The target was a hemerythrin-like domain-containing protein from Rhodospirillales, and the sequence used may represent a single domain of it. The site was a largely helical surface that mixed nonpolar patches with charged side chains, and the binder was a 66-residue minibinder with two helices.

Target sequence: MFTISSKIGQLLHQDHVQAIALLQKLEQFLIAQTSKRPPDVANDAVKALLKDVAYIIDDEITRHFGFEEGHLFPALAEAGETGMTTFLAHEHGMIRPVAQELGALARTAMQEGFTPDSWKQFHSLGLEMVEREIFHIQKEEMGLLSAISALLDPMTDAELAMKFSES

Starting binder sequence: DLEEELFELEKELEELFEEAKDADPDERKEFEKKLAELFKKLDEVFEKIREEHRKKIRELRRELDR

Backbone model:
């Protein structure tokens, strides 16, 4: 097991840890629920989960993926790595619409509750989001963070960490 | 099993990146090729894990619907 020596790698890892924890909570909640009966949005645990989904998953996906695509992947391409980052960007394209729709459903449910149809959609998209994002994060943890540590010099690392902190 | 495959791939990645730390520019092309090959294997292992995860979810749903 290797240590994350780069500043940008450590920051990305912190996002990944938080995202995985939320995704695991979402999965446990969805497995415990039938897709046919909406949960009561007045329940405090349900409210907290919906707030997390409406805020954290959508915002983290937009900010995290945007940084990687706009700054990190181009820096790795200059260092000679394009195959892995192209694959990861393609996965972003598959994940982003699921995250956006899930967030929108959560925001609506916080205000109006779930209908049977919106709950069925949220339940299905929630499980899809968990599956896609958890395995995407694991590929970044094993491949992307290692490439950052091996290929990016300290000045590039510091610049990326500064840009990530501003995003 | 799949967990062992993942563990071995992690070790291969660690070894590859240790070699890359001192690589000159000519050696970087070979590193990129090896990394692409390992990442493809990694993706294949995760695809198999994903399918097992789907089966587990279906089993848990059946038990809850009992």
């Amino acid at each position: 097991m290797f240590t994350i020596s780069s500043k940008i790698g450590q920051l990305l890892h912190q996002d990944h840890v938080q995202a995985i924890a939320l995704l695991q909570k979402l999965e446990q909640f969805l497995i415990a629920q039938t897709s046919k009966r909406p949960p009561d949005v007045a329940n405090d645990a349900v409210k907290a989960l919906l707030k997390d989904v409406a805020y954290i998953i959508d915002d983290e996906i937009t900010r995290h993926f945007g940084f990687e695509e706009g700054h990190l992947f181009p820096a790795l391409a200059e260092a000679g790595e394009t195959g892995m980052t192209t694959f990861l960007a393609h996965e972003h394209g598959m994940i982003r619409p699921v995250a956006q729709e899930l967030g929108a459903l959560a925001r609506t449910a916080m205000q109006e509750g779930f209908t049977p149809d919106s709950w069925k959609q949220f339940h299905s998209l929630g499980l899809e989001m968990v599956e896609r994002e958890i395995f995407h994060i694991q590929k970044e943890e094993m491949g992307l963070l290692s490439a950052i540590s091996a290929l990016l010099d300290p000045m590039t690392d510091a610049e990326l960490a500064m840009k990530f902190s501003e995003s | 099993d799949l967990e062992e495959e993942l563990f071995e791939l992690e070790k291969e990645l660690e070894e590859l990146f240790e070699e890359a730390k001192d690589a000159d520019p000519d050696e970087r092309k070979e590193f990129e090729k090896k990394l692409a090959e390992l990442f493809k294997k990694l993706d294949e292992v995760f695809e198999k894990i994903r399918e097992e995860h789907r089966k587990k979810i279906r089993e848990l749903r059946r038990e809850l619907d009992r």

All structures were computed, and each effect on binding was judged from a predicted interface, with nothing measured. Every mutant was built on, and compared with, the best design up to that point, here called the working design.

In the binder's second helix, Ile49 rested against target Phe135 and was mutated to valine. Introducing Ile49→Val left the predicted affinity about the same, and the working design was unchanged. Valine still reached Phe135, suggesting that a slightly shorter branched side chain was enough to cover this part of the ring.

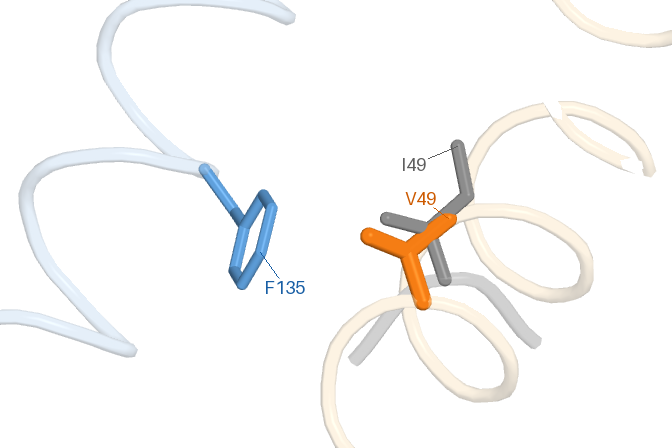
Ile49→Val beside target Phe135, with the old side chain in gray, the new one in orange and the target in blue. In every panel, a dashed line is a polar contact in that particular model; the text follows the consensus of the predictions, so the two can differ.

Lys11→Val altered a first-helix residue that had no persistent contact with the target. In a word, the predicted effect was neutral, and the mutation was set aside. Valine made no persistent contact either, so the loss of the charge probably mattered little to the interface.

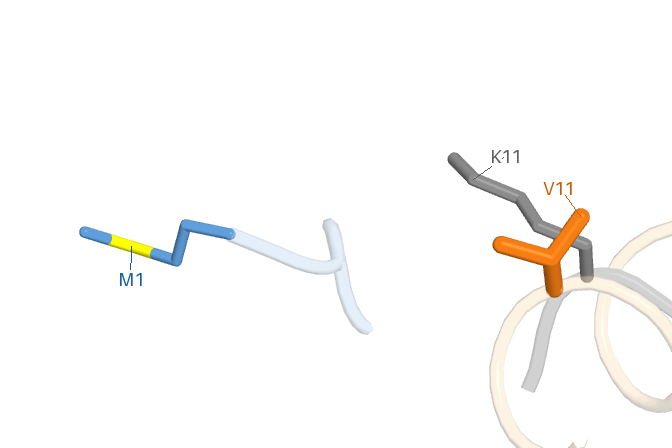
Lys11→Val, shown with target Met1.

Asp43→Asn removed a charge from the second helix. The aspartate had lain against target Phe87 and formed a salt bridge with target Lys139, but it also sat near the like charge of target Glu91. The mutation made the binder bind better in the prediction, and this mutant became the working design. Asparagine kept the Phe87 contact and hydrogen-bonded to Lys139. Elsewhere, binder Leu13, Arg61 and Asp65 gained contacts with target Phe2, His123 and Thr34, respectively. The neutral amide probably relieved repulsion from Glu91 while still offering the lysine a partner.

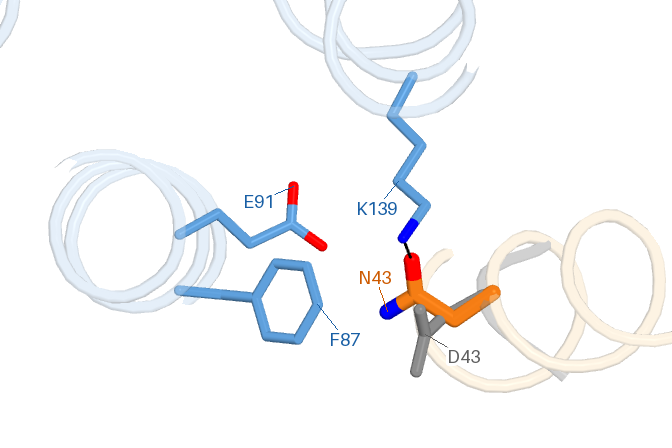
Asp43→Asn among target Phe87, Glu91 and Lys139.

One helical turn along, Glu47→Lys reversed the charge of a residue that only grazed target Lys139. This variant was predicted to bind less tightly than the working design and was dropped. The new lysine had no lasting target contact. Binder Arg28 gained a hydrogen bond to the backbone of target Ala79, while binder Glu10 lost its hydrogen bond to the backbone of target Met1 and binder Leu13 left target Phe2. A positive charge near Lys139 may have been less favorable than a negative one.

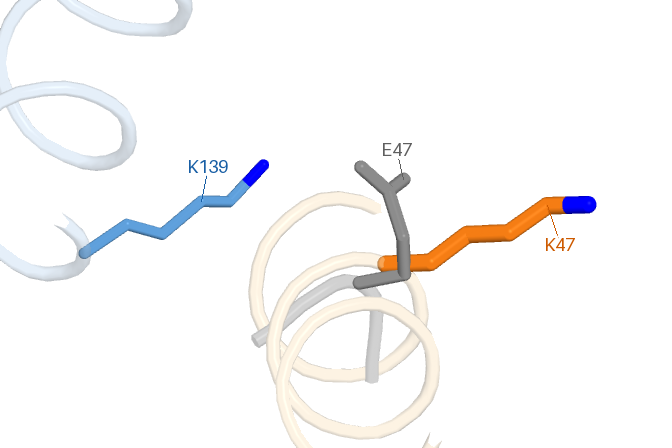
Glu47→Lys near target Lys139.

Glu14, in the first helix, leaned on target Phe2 and was replaced by tyrosine. Introducing Glu14→Tyr kept the predicted affinity roughly level, and the working design stood. Tyrosine also touched Phe2, but pairing the rings brought no evident gain. The binder's Glu10 hydrogen bond and Leu13 contact were lost here too, which suggested that their loss alone did not explain the Glu47→Lys result.

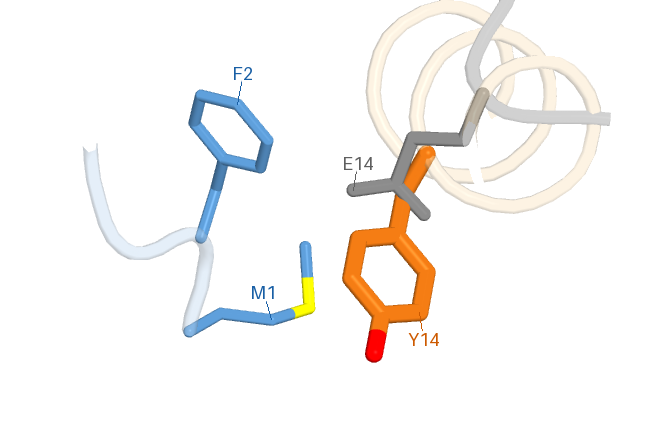
Glu14→Tyr beside target Met1 and Phe2.

Leu6→Glu placed an acid where the first helix met target Met142. The predicted result was, in short, worse, and leucine was retained. Glutamate still reached Met142, although binder Leu13 lost contact with target Phe2. A carboxylate is costly to strip of water and was probably a poor partner for the nonpolar methionine.

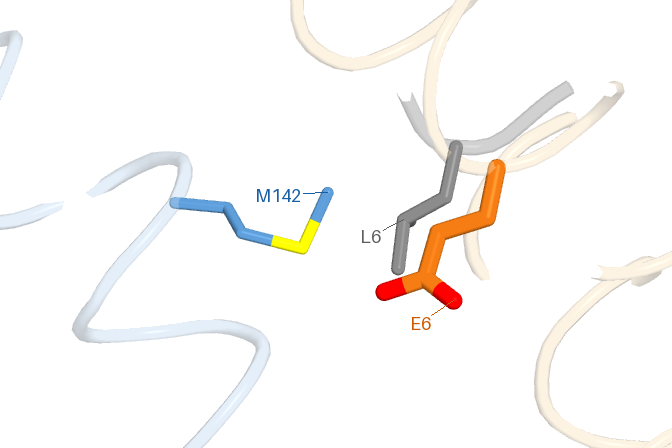
Leu6→Glu next to target Met142.

Phe46→Leu shrank a second-helix residue that touched target Phe135, Gln138, Lys139 and Met142. The mutation made no clear difference to modelled binding and was not adopted. Leucine kept these neighbors except Met142, and the binder's Glu10 hydrogen bond and Leu13 contact with target Phe2 disappeared. An aromatic ring appeared unnecessary as long as a nonpolar side chain occupied the position.

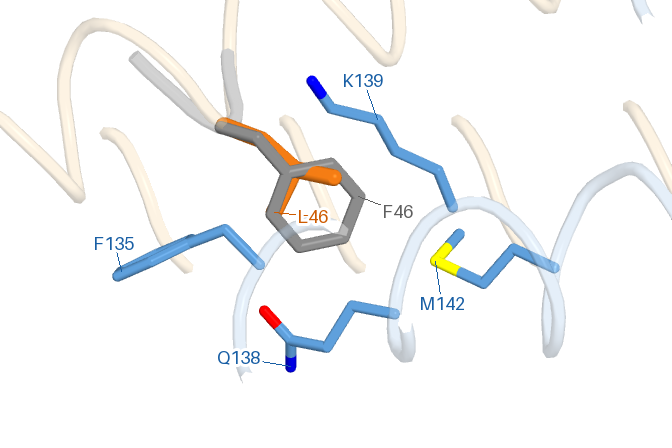
Phe46→Leu with target Phe135, Gln138, Lys139 and Met142.

Leu6→Phe enlarged the first-helix residue lying against target Met142. The variant was predicted to bind less tightly than the working design and was discarded. It could not be placed reliably on the target, so its contacts were unknown. Together with the glutamate result, this suggested that the position needed leucine's size and shape as well as its nonpolar character.

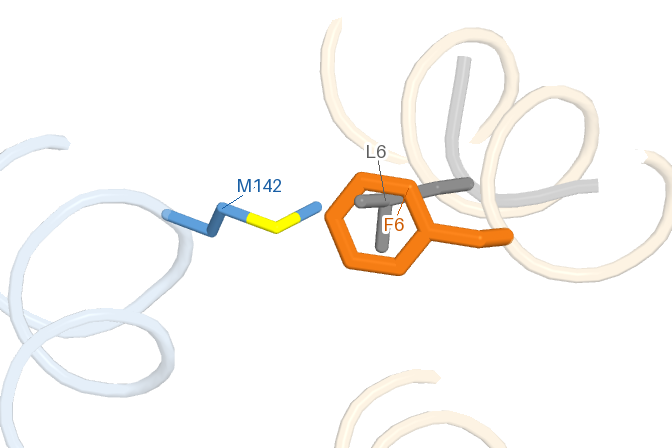
Leu6→Phe next to target Met142.

Binder Glu10 touched target Met1 and Met142 and hydrogen-bonded to the Met1 backbone; it was changed to arginine. Introducing Glu10→Arg preserved the predicted affinity, leaving the working design as it was. Arginine lost the hydrogen bond but lay along both methionines. Its long aliphatic stem probably stood in for that of glutamate, and the sign of the charge seemed unimportant.

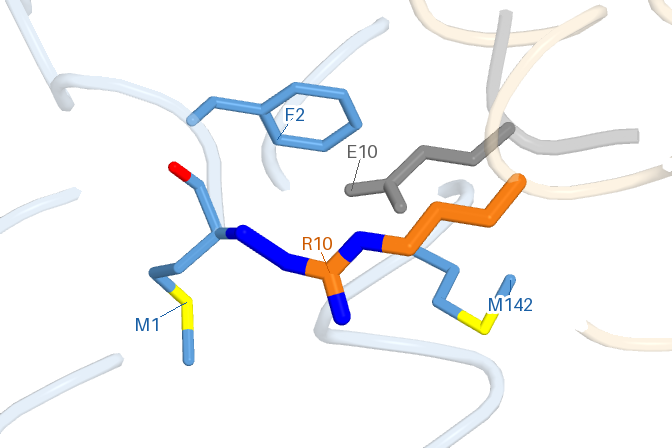
Glu10→Arg with target Met1, Phe2 and Met142.

Glu14→His put an imidazole in place of the acid resting on target Phe2. Neutral best described the predicted outcome, and the mutation was not kept. Histidine maintained the Phe2 contact. Binder Arg61 gained a hydrogen bond to target His123, while the Glu10 hydrogen bond and the Leu13 contact with target Phe2 were lost. With glutamate, tyrosine and histidine faring alike, position 14 appeared permissive.

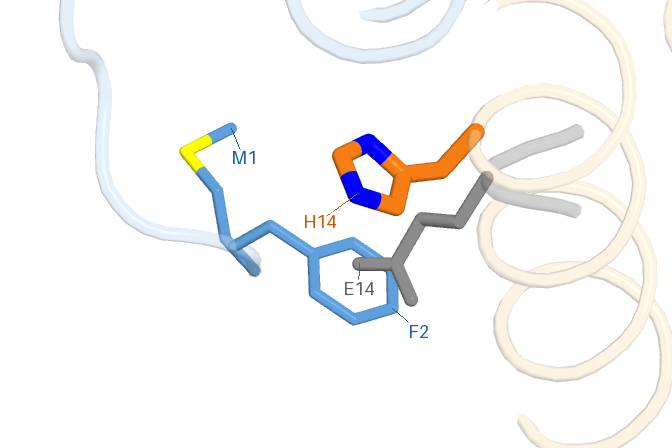
Glu14→His beside target Met1 and Phe2.

Glu32→Arg reversed a second-helix charge that, in the working design, lay against Gly80 in a target loop. Computed binding was essentially unaffected, and glutamate stayed. Arginine touched the same glycine and formed no salt bridge with the adjacent target Glu81, which may be why the opposite charge offered no advantage.

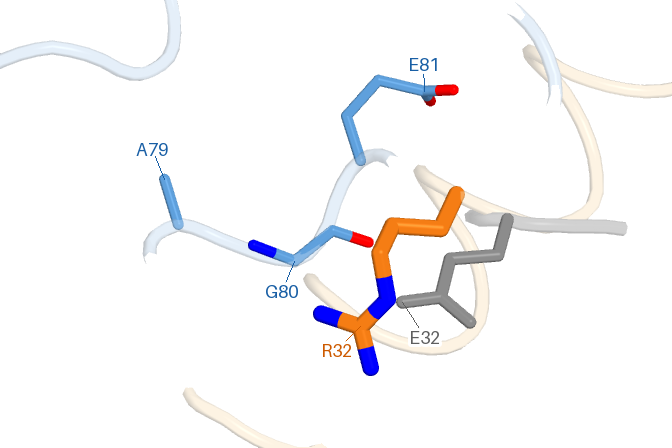
Glu32→Arg near target Ala79, Gly80 and Glu81.

Near the binder's C-terminus, Leu64→Tyr replaced a residue in contact with target Ala32. This variant was predicted to bind about as tightly as the working design and did not displace it. Tyrosine reached target Ile31 as well as Ala32, while binder Glu32 came close to the like-charged target Glu81. The helix end seemed to have room for a ring without profiting from one.

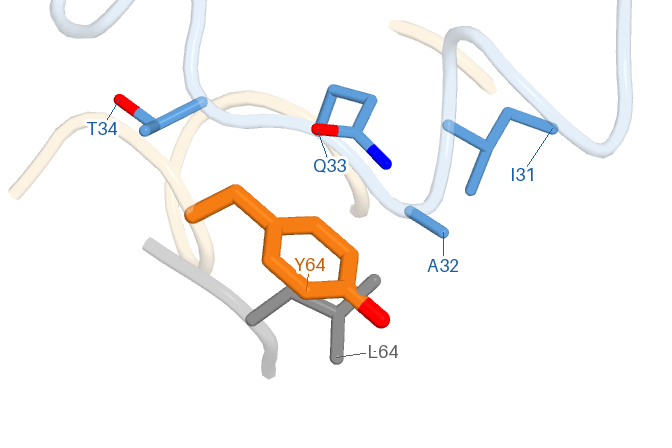
Leu64→Tyr with target Ile31, Ala32, Gln33 and Thr34.

Phe46→Met substituted a flexible chain for the ring that met target Phe135, Gln138, Lys139 and Met142. Introducing it had little effect on predicted affinity, and phenylalanine remained. Like leucine, methionine gave up the Met142 contact and held the rest; binder Glu32 also approached target Glu81. The result supported the inference that several sizeable nonpolar residues could serve here.

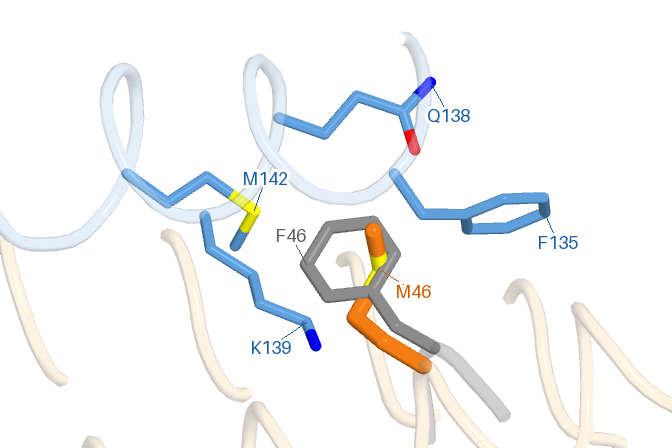
Phe46→Met with target Phe135, Gln138, Lys139 and Met142.

Ile57→Gly removed the second-helix side chain that sat against target Ile31. The predicted outcome was much worse, and the mutation was rejected. No dependable bound arrangement emerged, so the cause could only be inferred. Glycine offers no side chain to cover Ile31 and also tends to destabilize helices, and this mutant could not separate the two effects.

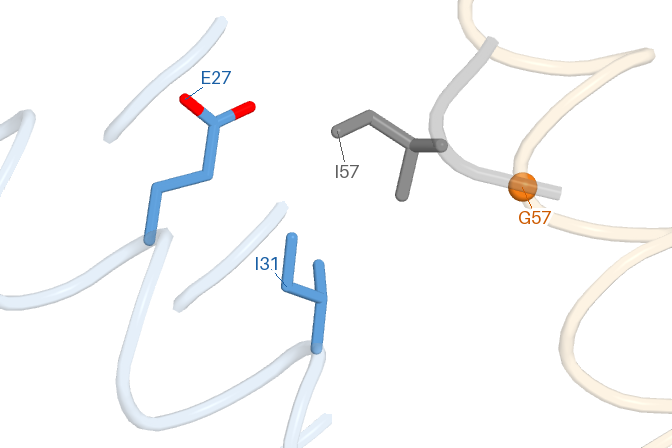
Ile57→Gly near target Glu27 and Ile31.

Glu10→Leu exchanged the binder acid that contacted target Met1 and Met142, and hydrogen-bonded to the Met1 backbone, for a branched hydrocarbon. The mutation weakened modelled binding and was not carried forward. Leucine touched Met142 but lost Met1 altogether. Because arginine had been tolerated without the hydrogen bond, the likelier cause was the loss of a long, polar-tipped side chain able to span both methionines.

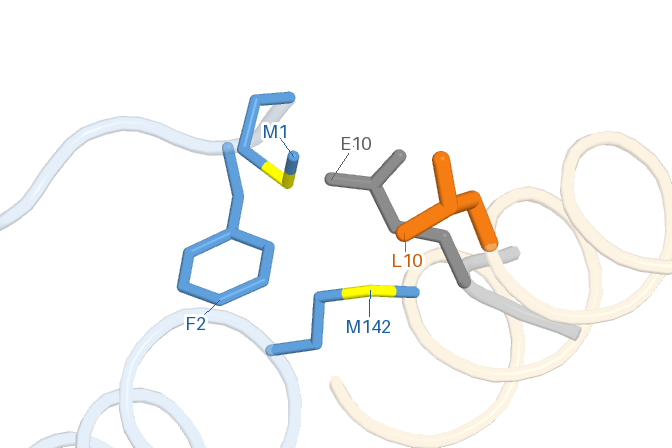
Glu10→Leu with target Met1, Phe2 and Met142.

Arg50→His shortened a second-helix residue that lay across target Glu131 and Phe135 and formed a salt bridge with Glu131. The variant was expected to bind less tightly than the working design, so arginine was kept. Histidine touched both residues but offered Glu131 a hydrogen bond in place of the salt bridge. Binder His53 gained contact with Glu131, and binder Ile57 lost target Ile31. A shorter, mostly uncharged side chain probably complemented the acid less well and may have shifted the helix.

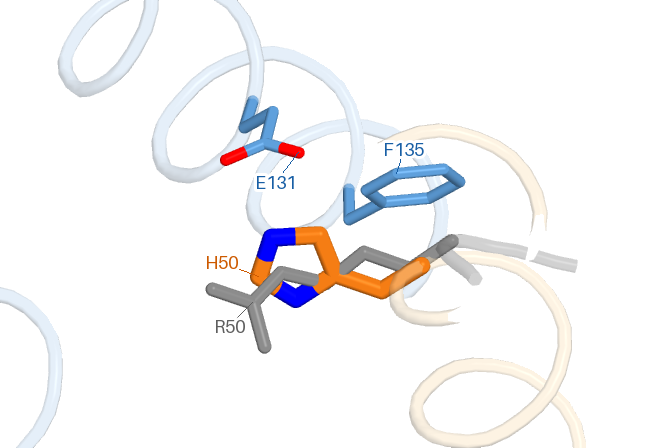
Arg50→His beside target Glu131 and Phe135.

Phe39→Leu reduced a second-helix residue in contact with target Met84, Phe87, Leu88 and Lys139. Introducing it raised the predicted affinity substantially, and this mutant, which also carried Asp43→Asn, became the working design. Leucine touched only Met84 and Phe87. Binder Phe17 gained target Glu81 and Met84 while leaving Ala150, and binder Leu35 gained target Gly83. The binder's Glu10 hydrogen bond and Leu13 contact with target Phe2 were lost. The ring may have been too bulky for this patch, with leucine allowing both helices to settle around Met84.

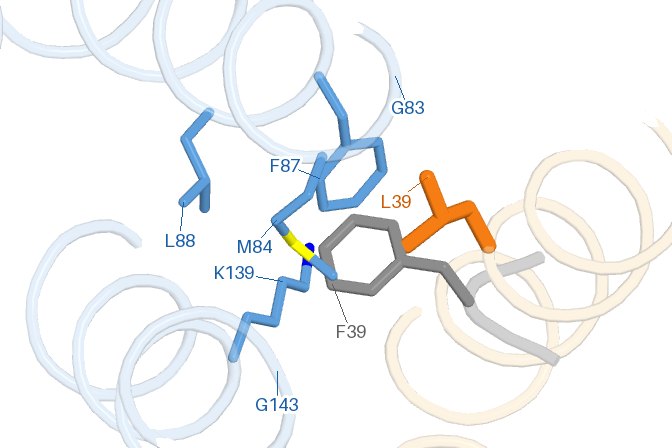
Phe39→Leu among target Gly83, Met84, Phe87, Leu88, Lys139 and Gly143.

Glu32→Asn changed a binder residue that, in this new working design, had no consistent target contact. Summed up in a word, the prediction was worse, and the mutation was dropped. Asparagine had no consistent contact either, so the contacts did not explain the result. One possibility was that asparagine supports a helix less well than glutamate or the arginine tolerated earlier.

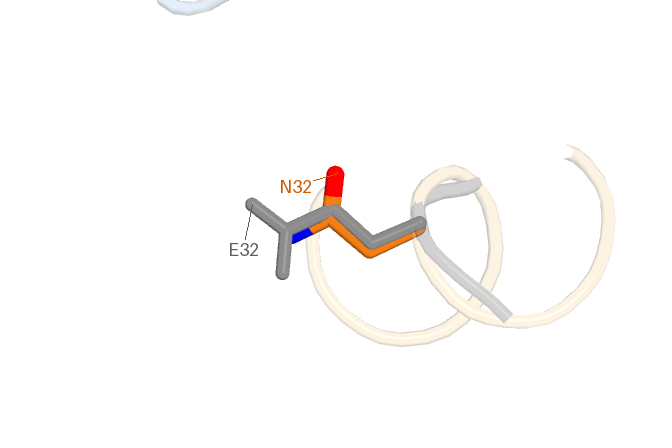
Glu32→Asn, with no target residue near enough to be drawn.

Ile49→Tyr placed an aromatic side chain where binder isoleucine met target Phe135. The mutation made predicted binding far weaker, and the working design was retained. Tyrosine still touched Phe135, and binder Leu64 gained target Ile31, but binder Leu13 lost target Met142 and binder Leu35 lost target Met84. Given that the smaller valine had been tolerated in the starting design, the bulky ring probably disturbed the seating of both helices.

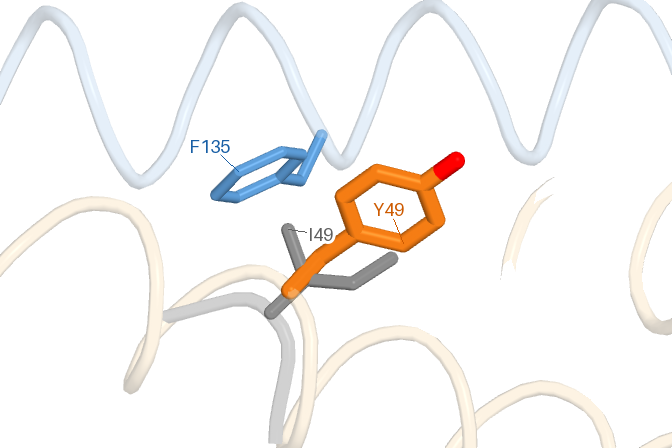
Ile49→Tyr beside target Phe135.

The best design overall carried Phe39→Leu and Asp43→Asn. It was predicted to bind far better than the starting design, and its interface was modelled with confidence.

Final binder sequence: DLEEELFELEKELEELFEEAKDADPDERKEFEKKLAELLKKLNEVFEKIREEHRKKIRELRRELDR

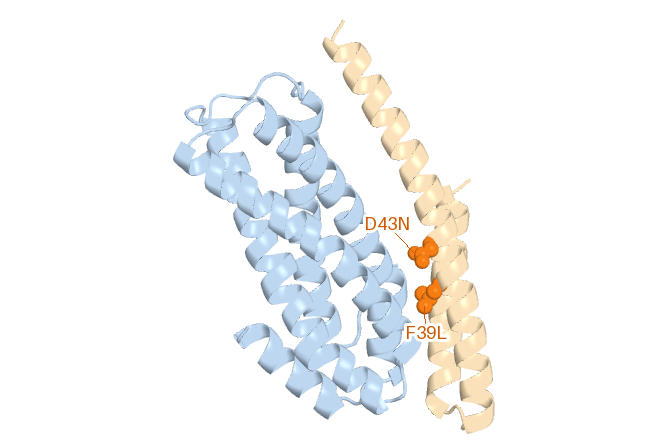
The final complex, with the target in pale blue, the binder in pale orange and the side chains that differ from the start as orange spheres.

Taken together, the predictions favored nonpolar side chains of well-matched size on the target's nonpolar patches: leucine at binder position 39 against Met84 and Phe87, leucine at 6 against Met142, isoleucine or valine at 49 against Phe135, and isoleucine at 57 against Ile31. Position 46, facing target Phe135, Gln138 and Lys139, accepted phenylalanine, leucine or methionine. Among the polar positions, they favored neutral asparagine at 43 between target Glu91 and Lys139, arginine at 50 to pair with target Glu131, and a long glutamate or arginine at 10. Binder positions 11, 14 and 64 tolerated the changes tried. The predictions argued against aromatic rings at binder positions 6, 39 and 49, an acid at 6 or 43, lysine at 47, histidine at 50, leucine at 10, asparagine at 32 and glycine at 57.